User: The target is a thermonuclease family protein from Pseudomonadota, possibly a single domain of it: MVCASPLAFADFSGKVIGITDGDTITVLREKTPVKIRLADIDAPESAQPFGNRAKQTLSDLAFGKVVRVDARGKDKYRRTLATIYIDDKNVNAEMVRLGMAWVYRKHAPKKPGLYRIESEAKLARRGLWADSKPVPP
The starting binder is an antibody Fv: VH: QVQLQQSDAELVKPGASVKISCKASGYTFTTYLMHWVKQKPEQGLEWIGYIIPLNGKAKYNEKFKGKATLTADKSSSTAYMQLNSLTSEDSAVYFCKMTSYGYWGQGTTLTVSS VL: DIVMTQSQKFMSTSLGNRVSVTCKASQNIESIVAWFQQKPGQSPKTLIYSDNERASGVPDRFTGSGSGTDFTLTINNVQSEDLAEYFCQQIYKYPYTFGGGTKLEIK

The two are predicted to dock like this:
């Protein structure tokens, strides 16, 4: 018997079949597209400076690849909040390391490793931090 | 309905190895991670690690590196945990668990006795 | 490693009462905690995952609450079948550690 289950919050693996922007992807869970919001980070919207670069960077990292989705729940828009891994590489953290996203303070206040990575990107003037006016949201 | 059927209880001598199986049914085996948990009587639970059945990669709790080896056989929808160099400290009930929040197997009791 | 502490190892109550099982994390884990029930002689059963998501088939008298470091499983209108040991687990950071457990007896 096939029953509905709490598997919507389960950790799973699947192929990335879409990139919406620098912090939102679609992963194929078996045959079901699942919209994933990358947890703990925030990327510029497509209309903002670096928005297309952030989207392209995430696409280069993950599109067409099989990722591990470490789901932690849903946001208020019913997107799955998750950390995404390719092998052992944390894709969420890599976006911050490359300066294509910043740490989302309101949801990651106790993640010193992510803040350290963000600081390194600032010092190296990567991506977002190459601008002479580095004002986070 | 999701079922995780584990292999029967084992009685083994110190120094031996054992391989515990966990056969999955009721879902697509390769989509979800399989976790393993150790429970000693009156001592609670320890997370051993997981296996990603799709690609065979595993992550281990540092305490169990070298002790446990996790594998998966996609064709039989079965996950395995091998425990090596057994001592009395390895006597426990071992569970497979589908996903970090998910369904538990019935447990496999391992007794290591001289 | 993140230490999960269930300070009460043993609790006793009467049918119909409300009980609270507590769990404290050694660091902020947001709301990424799960609760399990283990009846004598059985495997654990997932009760609550993430915020307050009840697993399929879990009665609504079981609720989870808390965030940060302090978490509570509340059992309202305790029934005789609630005789069990209750564990918390953080699913925030490897290794995914468990609390020591709280045994609930029904008088």
């Amino acid at each position: 018997m096939v029953c509905a289950s709490p598997l919507a919050f389960a950790d799973f693996s699947g192929k990335v079949i879409g990139i919406t922007d620098g912090d939102t992807i679609t992963v194929l869970r078996e045959k079901t597209p699942v919209k994933i919001r990358l947890a703990d980070i925030d990327a510029p919207e497509s209309a903002q400076p670096f928005g297309n670069r952030a989207k392209q960077t995430l696409s280069d990292l993950a599109f067409g690849k099989v990722v591990r989705v470490d789901a932690r729940g849903k946001d208020k828009y019913r997107r799955t909040l998750a950390t995404i891994y390719i092998d052992d590489k944390n894709v969420n953290a890599e976006m911050v390391r490359l300066g294509m996203a910043w740490v989302y303070r309101k949801h990651a206040p106790k993640k010193p490793g992510l803040y350290r990575i963000e600081s390194e990107a600032k010092l190296a003037r990567r991506g977002l931090w190459a601008d002479s006016k580095p004002v986070p949201p | 309905q999701v079922q995780l059927q584990q292999s029967d209880a084992e009685l083994v001598k110190p120094g031996a190895s054992v391989k515990i199986s966990c056969k999955a049914s009721g879902y697509t085996f390769t989509t979800y991670l399989m976790h393993w948990v150790k429970q000693k009587p009156e001592q609670g639970l320890e997370w051993i690690g997981y296996i990603i059945p799709l690609n065979g990669k595993a992550k281990y709790n540092e305490k169990f590196k070298g002790k446990a080896t996790l594998t998966a056989d996609k064709s039989s929808s079965t996950a395995y945990m091998q425990l090596n160099s057994l001592t009395s400290e390895d006597s426990a009930v071992y569970f497979c668990k589908m996903t970090s929040y998910g369904y538990w197997g019935q447990g496999t009791t391992l007794t290591v006795s001289s | 490693d993140i230490v999960m502490t269930q300070s009460q190892k043993f609790m006793s109550t009467s049918l119909g009462n409300r009980v609270s099982v507590t769990c404290k994390a050694s660091q902020n884990i947001e709301s990424i905690v799960a609760w399990f029930q283990q009846k004598p002689g059985q495997s654990p059963k997932t009760l609550i995952y993430s915020d307050n998501e009840r697993a399929s088939g879990v009665p609504d008298r079981f609720t989870g609450s808390g965030s940060g470091t302090d978490f509570t499983l509340t059992i309202n209108n305790v029934q005789s079948e609630d005789l069990a040991e209750y564990f918390c687990q953080q699913i925030y950071k490897y290794p995914y550690t468990f609390g020591g457990g709280t045994k609930l007896e029904i008088k």
Where do they meet?

Model: VH covers target residues Pro6 to Ser13, along with Arg29, Glu30, Val66, Arg68 and Asp87. VL shares Pro6, Phe9 and Arg68 and extends to Arg72, Lys110 and Lys111. Numbering is sequential along each chain; binder residues carry VH or VL, and unmarked residues are the target's. All structures and effects here are computed, and none is confirmed by experiment.

User: The first step pairs VH p.Thr31Leu with VL p.Tyr92Asp. VH Thr31 touches Arg29 and makes a backbone hydrogen bond with Ser13, while VL Tyr92 rests on Lys111. What happens?

Model: Computed binding goes down sharply. VH Leu31 keeps its predecessor's contacts and adds Phe12, but VL Asp92 loses Lys111 despite their opposite charges. A ring may suit that lysine's long hydrocarbon stem better, though either substitution could be responsible.

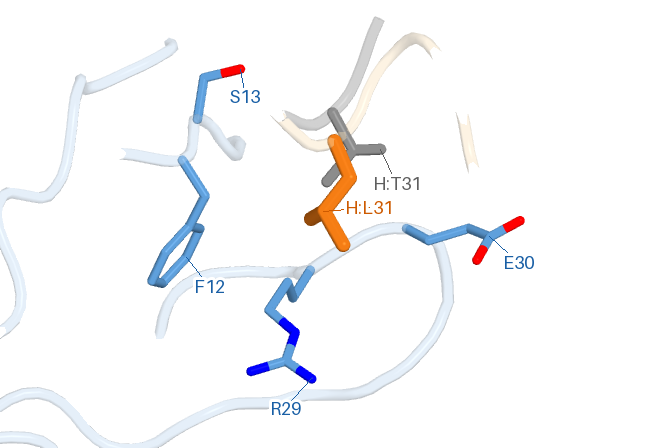
VH p.Thr31Leu beside Phe12, Ser13 and Arg29, with the old side chain gray, the new one orange and target residues blue. Dashes in these pictures mark polar contacts in a single prediction; the description keeps to bonds found in a majority of the models.

User: Next come VH p.Leu33His, p.Tyr50Leu and p.Tyr103Ser. The old residues contact, respectively, the Asp11, Phe12 and Arg68 patch, Arg68, and Pro6.

Model: This set is predicted to be damaging. VH His33 adds hydrogen bonds to Asp11 and Ser13, but VH Leu50 and VH Ser103 make no steady contact. Losing the tyrosine that both lies against Arg68 and hydrogen-bonds to it is a plausible cost.

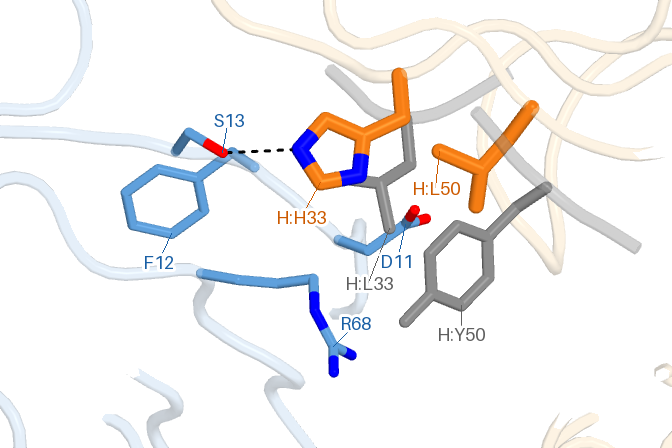
VH p.Leu33His and p.Tyr50Leu with Asp11, Phe12, Ser13 and Arg68.

User: What about VH p.Leu33Ile, VH p.Lys57His and VL p.Ile32Lys? VH Leu33 sits on that same patch, VH Lys57 forms a salt bridge with Asp87, and VL Ile32 leans on Arg72.

Model: Computed binding goes up, and this becomes the baseline. VH Ile33 keeps the patch, VH His57 touches Asp87 and hydrogen-bonds to Asp88, and VL Lys32 forms a salt bridge with Asp70. Better pairing with the target's acids may explain the shared gain.

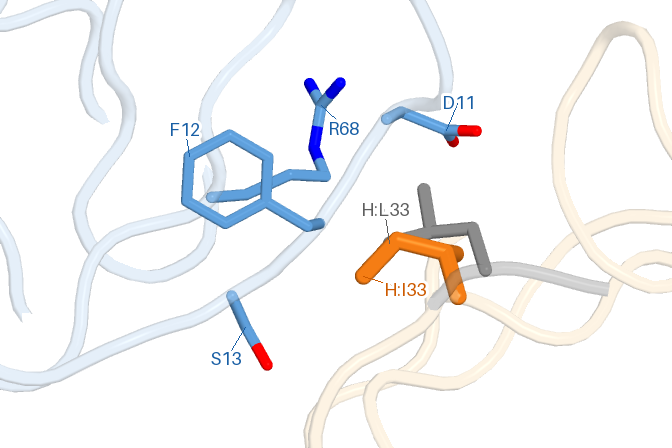
VH p.Leu33Ile with Asp11, Phe12, Ser13 and Arg68.

User: Then VH p.Tyr103Trp, VL p.Lys32Asn and VL p.Tyr49Phe replace residues that contact Pro6, Asp70 and Phe9, respectively.

Model: They are predicted to be tolerated, with no real change, so the baseline stays. VH Trp103 covers Pro6 and Leu7, and VL Phe49 spreads over Ala4 to Pro6 and Phe9. VL Asn32 gives up the salt bridge and only grazes Arg72. The extra nonpolar contact may offset that loss.

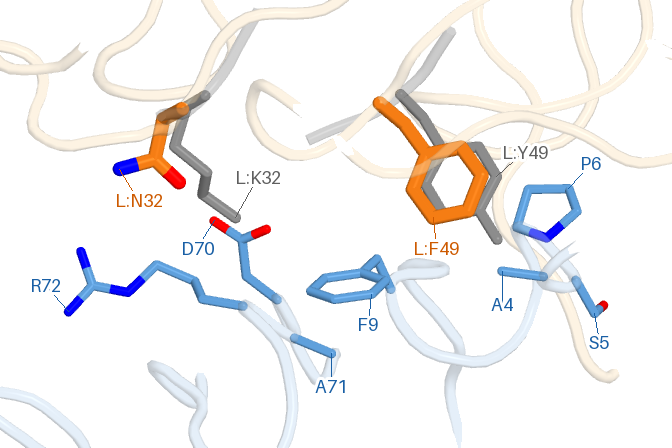
VL p.Tyr49Phe and p.Lys32Asn with Ala4, Pro6, Phe9, Asp70 and Arg72.

User: How do VH p.Ile52Lys and p.His57Arg fare? VH Ile52 lies against Arg68, and VH His57 meets Asp87 and Asp88.

Model: Computed binding goes down steeply, and the binder's placement is too uncertain to describe new contacts. A lysine beside Arg68 could be repelled, but that is conjecture.

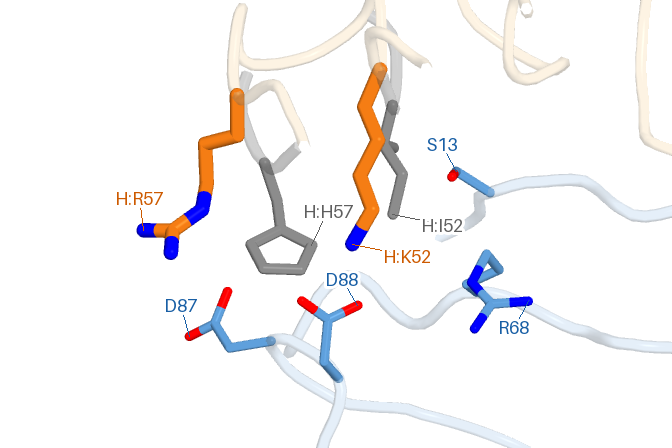
VH p.His57Arg and p.Ile52Lys with Arg68, Asp87 and Asp88.

User: Now take VH p.Tyr103Asp with VL p.Tyr92Trp. In this baseline, the first tyrosine rests on Pro6 and the second only brushes Lys111.

Model: The pair is predicted to be advantageous and is carried forward. VL Trp92 settles against Lys111, while VH Asp103 has no steady partner. The broader ring probably suits the lysine, although its contribution is not isolated.

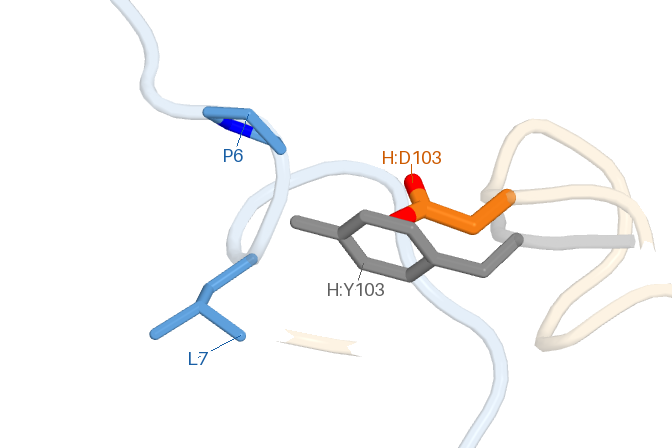
VH p.Tyr103Asp near Pro6 and Leu7.

User: Suppose VH p.Asp103Tyr joins VL p.Glu30Arg. VH Asp103 is unpartnered, and VL Glu30 bridges to Lys111 while lying near the like-charged Asp40.

Model: Computed binding goes down. VH Tyr103 finds no steady contact either. VL Arg30 touches Pro109, but loses the salt bridge and sits near Arg72, so charge repulsion may contribute.

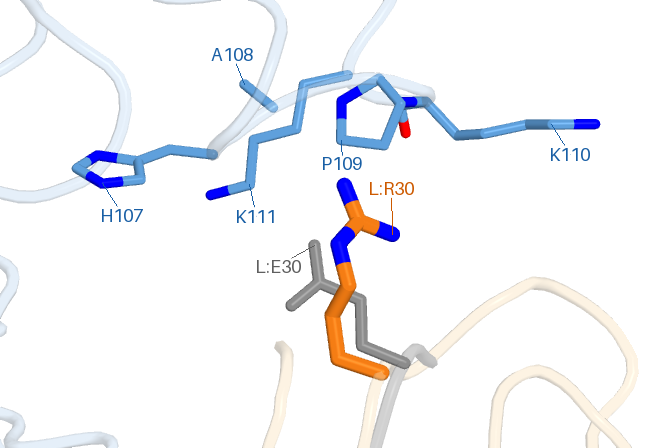
VL p.Glu30Arg beside His107, Pro109, Lys110 and Lys111.

User: And VL p.Glu30Arg with VH p.His57Lys, which replace the partners of Lys111 and of Asp87 and Asp88?

Model: That combination is predicted to be damaging. VL Arg30 hydrogen-bonds to the His107 backbone but again lies near Arg72. VH Lys57 scarcely reaches Asp87 and loses Asp88. Both substitutions remove a polar pairing, so both could matter.

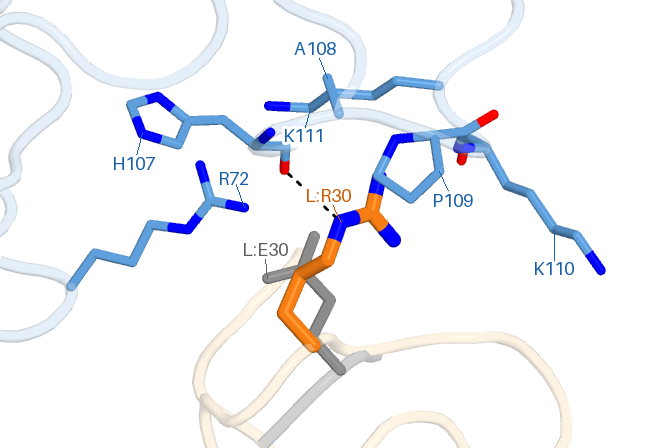
VL p.Glu30Arg with Arg72, His107 and Lys111.

User: The next step is VH p.Lys59Ser with VL p.Glu53Lys. VH Lys59 has a salt bridge to Asp88, and VL Glu53 touches Phe9.

Model: Computed binding goes up, giving a new baseline. VH Ser59 hydrogen-bonds to Asp88, and VH Tyr50 now does too. VL Lys53 stays on Phe9, and VL Thr46 gains Ala4. The small serine may let neighbors gather around Asp88, or the lysine may favor the aromatic ring; their effects cannot be separated.

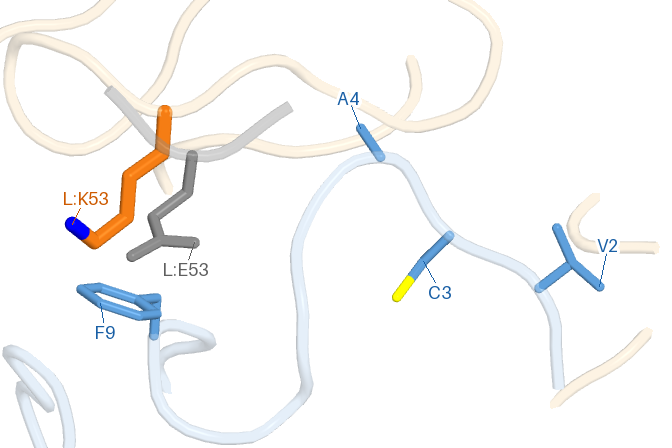
VL p.Glu53Lys with Val2, Cys3, Ala4 and Phe9.

User: What follows from VH p.Leu54Lys and p.Thr99Leu, where the old residues touch Val66 and Ala10?

Model: They are predicted to be severely damaging. VH Lys54 lies on Gly14 and Val66, and VH Leu99 contacts Asp11 instead of Ala10. Hydrogen bonds vanish between VH Ser100 and Asp11, VH Tyr50 and Asp88, and VH Asp103 and Ala4. The leucine may crowd Asp11, and a charge may fit poorly beside Val66.

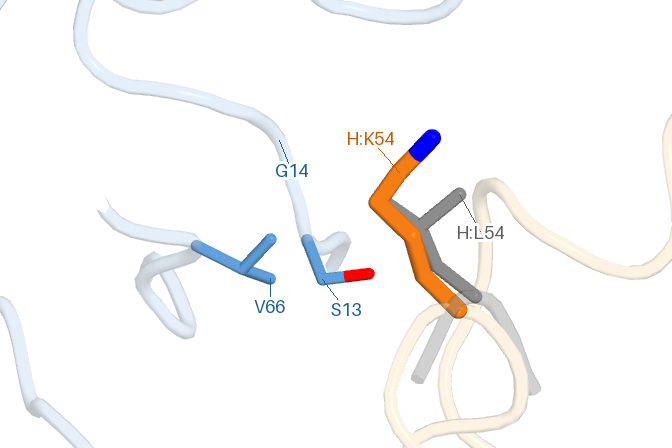
VH p.Leu54Lys with Ser13, Gly14 and Val66.

User: Consider VH p.Thr31Asn and p.Ile33Val. VH Thr31 contacts Ser13 and Arg29; VH Ile33 sits on Asp11, Phe12 and Arg68, with a backbone hydrogen bond to Asp11.

Model: Here computed binding goes down. VH Asn31 keeps the old contacts and adds a hydrogen bond to the Glu30 backbone. VH Val33 holds the patch but loses the backbone bond, and its smaller side chain may fill the space less well.

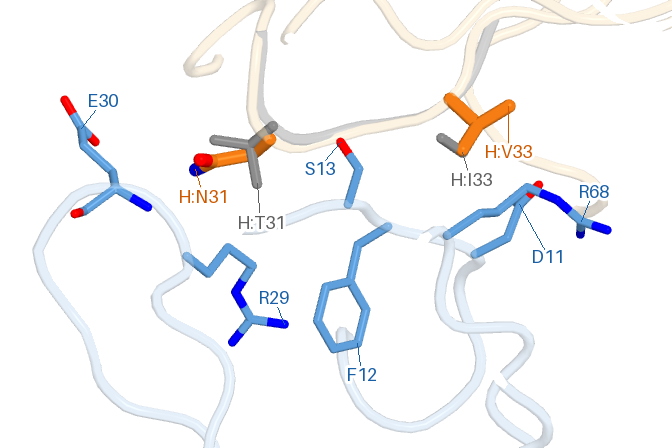
VH p.Ile33Val and p.Thr31Asn with Asp11, Phe12, Ser13, Arg29, Glu30 and Arg68.

User: How about VH p.Ile33Leu, VH p.Asp103Tyr and VL p.Glu30Arg? VH Ile33 holds its patch, VH Asp103 now hydrogen-bonds to the Ala4 backbone, and VL Glu30 bridges to Arg72 and Lys111.

Model: Together they are predicted to be damaging. VH Leu33 keeps the patch without the backbone bond, and VH Tyr103 just skims Pro6. VL Arg30 bonds to the His107 backbone but lies near Lys111. Every step containing this arginine lowers computed binding, suggesting a charge mismatch, though it never appears alone.

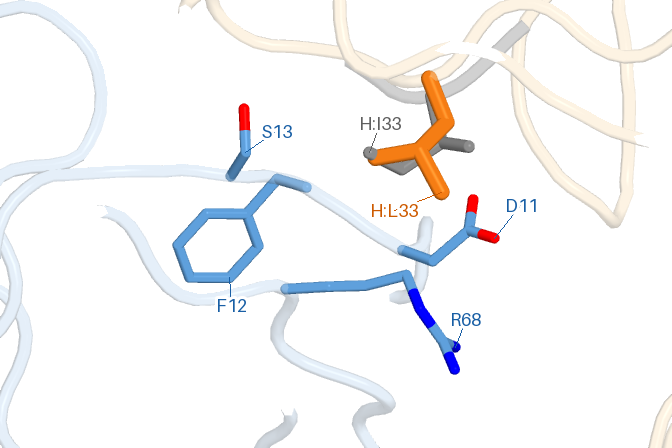
VH p.Ile33Leu with Asp11, Phe12, Ser13 and Arg68.

User: Next are VH p.Gly26Phe and VL p.Tyr49Phe. The glycine has no steady contact, and the tyrosine covers Ser5, Pro6 and Phe9.

Model: Computed binding is essentially unchanged, and the baseline stays. VH Phe26 finds no partner, while VL Phe49 keeps the old contacts and adds Ala4. The ring apparently serves here without its hydroxyl.

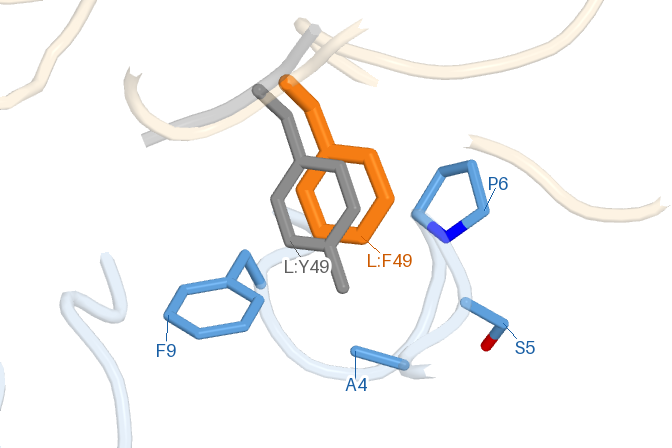
VL p.Tyr49Phe with Ala4, Ser5, Pro6 and Phe9.

User: And VH p.Tyr32Thr with VL p.Tyr94Phe? VH Tyr32 lies against Leu7, Ala10, Phe12 and Arg29; VL Tyr94 has no steady contact in this baseline.

Model: These are predicted to be tolerated, with no clear gain, and are not kept. VH Thr32 trades all that packing for a backbone hydrogen bond to Ser13, and VL Phe94 meets Arg68. The new contacts may compensate, but they do not clearly explain why losing the ring costs so little.

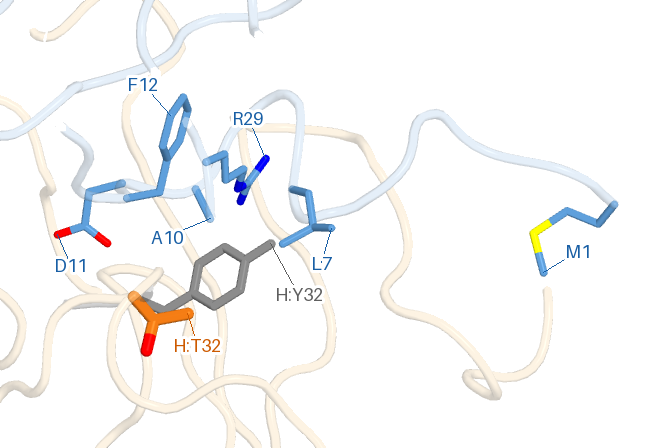
VH p.Tyr32Thr with Leu7, Ala10, Phe12 and Arg29.

User: What of VH p.Tyr32Gln with VH p.Asn55Lys? The tyrosine has those same partners, and the asparagine lightly brushes Val66.

Model: Computed binding goes down, even though VH Gln32 hydrogen-bonds to Arg29 and VH Lys55 touches Val66 and bridges to Asp87. These gains may not replace the ring's packing, although the threonine result shows that its loss need not lower computed binding.

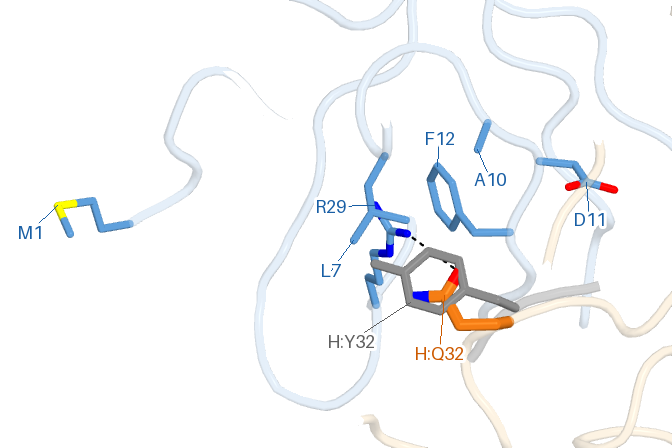
VH p.Tyr32Gln with Leu7, Ala10, Phe12 and Arg29.

User: Then VH p.Thr31Arg and p.Tyr32Ile replace the contacts with Ser13 and Arg29 and the ring lying on Leu7, Ala10 and Phe12. What is the result?

Model: The pair is predicted to be highly damaging. VH Arg31 keeps the Ser13 backbone bond and touches Glu30, but puts positive charge against Arg29. VH Ile32 hardly reaches Ser13. Repulsion and lost packing probably combine.

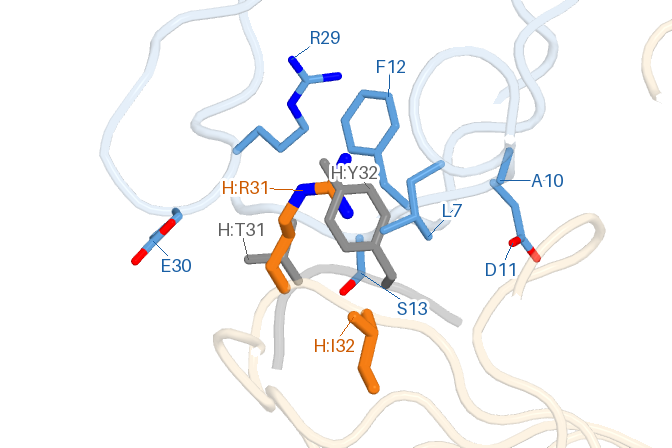
VH p.Thr31Arg and p.Tyr32Ile with Leu7, Phe12, Ser13, Arg29 and Glu30.

User: Which design comes out best overall?

Model: The baseline from the ninth step, with a confidently predicted interface and computed binding far above the start. It carries VH p.Leu33Ile, p.Lys57His, p.Lys59Ser and p.Tyr103Asp, plus VL p.Ile32Lys, p.Glu53Lys and p.Tyr92Trp: VH: QVQLQQSDAELVKPGASVKISCKASGYTFTTYIMHWVKQKPEQGLEWIGYIIPLNGHASYNEKFKGKATLTADKSSSTAYMQLNSLTSEDSAVYFCKMTSYGDWGQGTTLTVSS VL: DIVMTQSQKFMSTSLGNRVSVTCKASQNIESKVAWFQQKPGQSPKTLIYSDNKRASGVPDRFTGSGSGTDFTLTINNVQSEDLAEYFCQQIWKYPYTFGGGTKLEIK

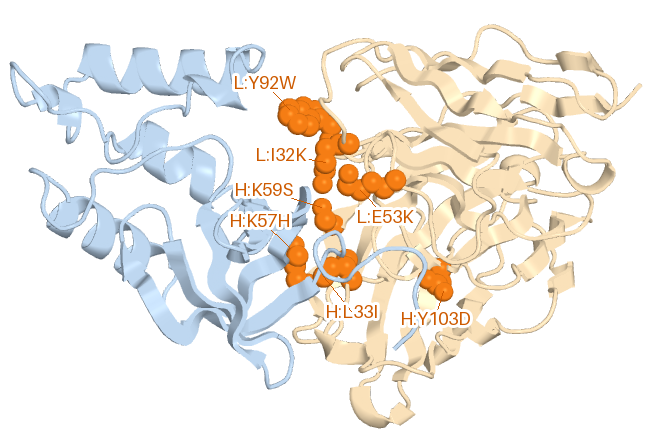
The final complex, with the target pale blue, the binder pale orange and side chains that differ from the start as orange spheres.

User: So what does this target want from a binder?

Model: The predictions favor a close fit along Ala10 to Ser13, with VH Thr31, Ile33, Thr99 and Ser100 supplying packing and backbone hydrogen bonds and VH His35 bonding to Asp11. They favor aromatic or nonpolar side chains at VH Tyr50 and Ile52 against Arg68, VH Leu54 against Val66, VL Tyr49 or Phe49 over Pro6 and Phe9, and VL Trp92 against Lys111. Asp88 suits hydrogen-bond donors such as VH His57 and Ser59, and Arg72 and Lys111 suit the acidic VL Glu30. The best design also keeps VH Tyr32, VH Asp103, VL Lys32 and VL Lys53, though VH Tyr32 and VL Lys32 can be replaced in some combinations.

The predictions disfavor positive charge beside Arg29, Arg68, Arg72 or Lys111, and added bulk at VH positions 31 and 99. Since every step combines substitutions, these preferences remain inferences.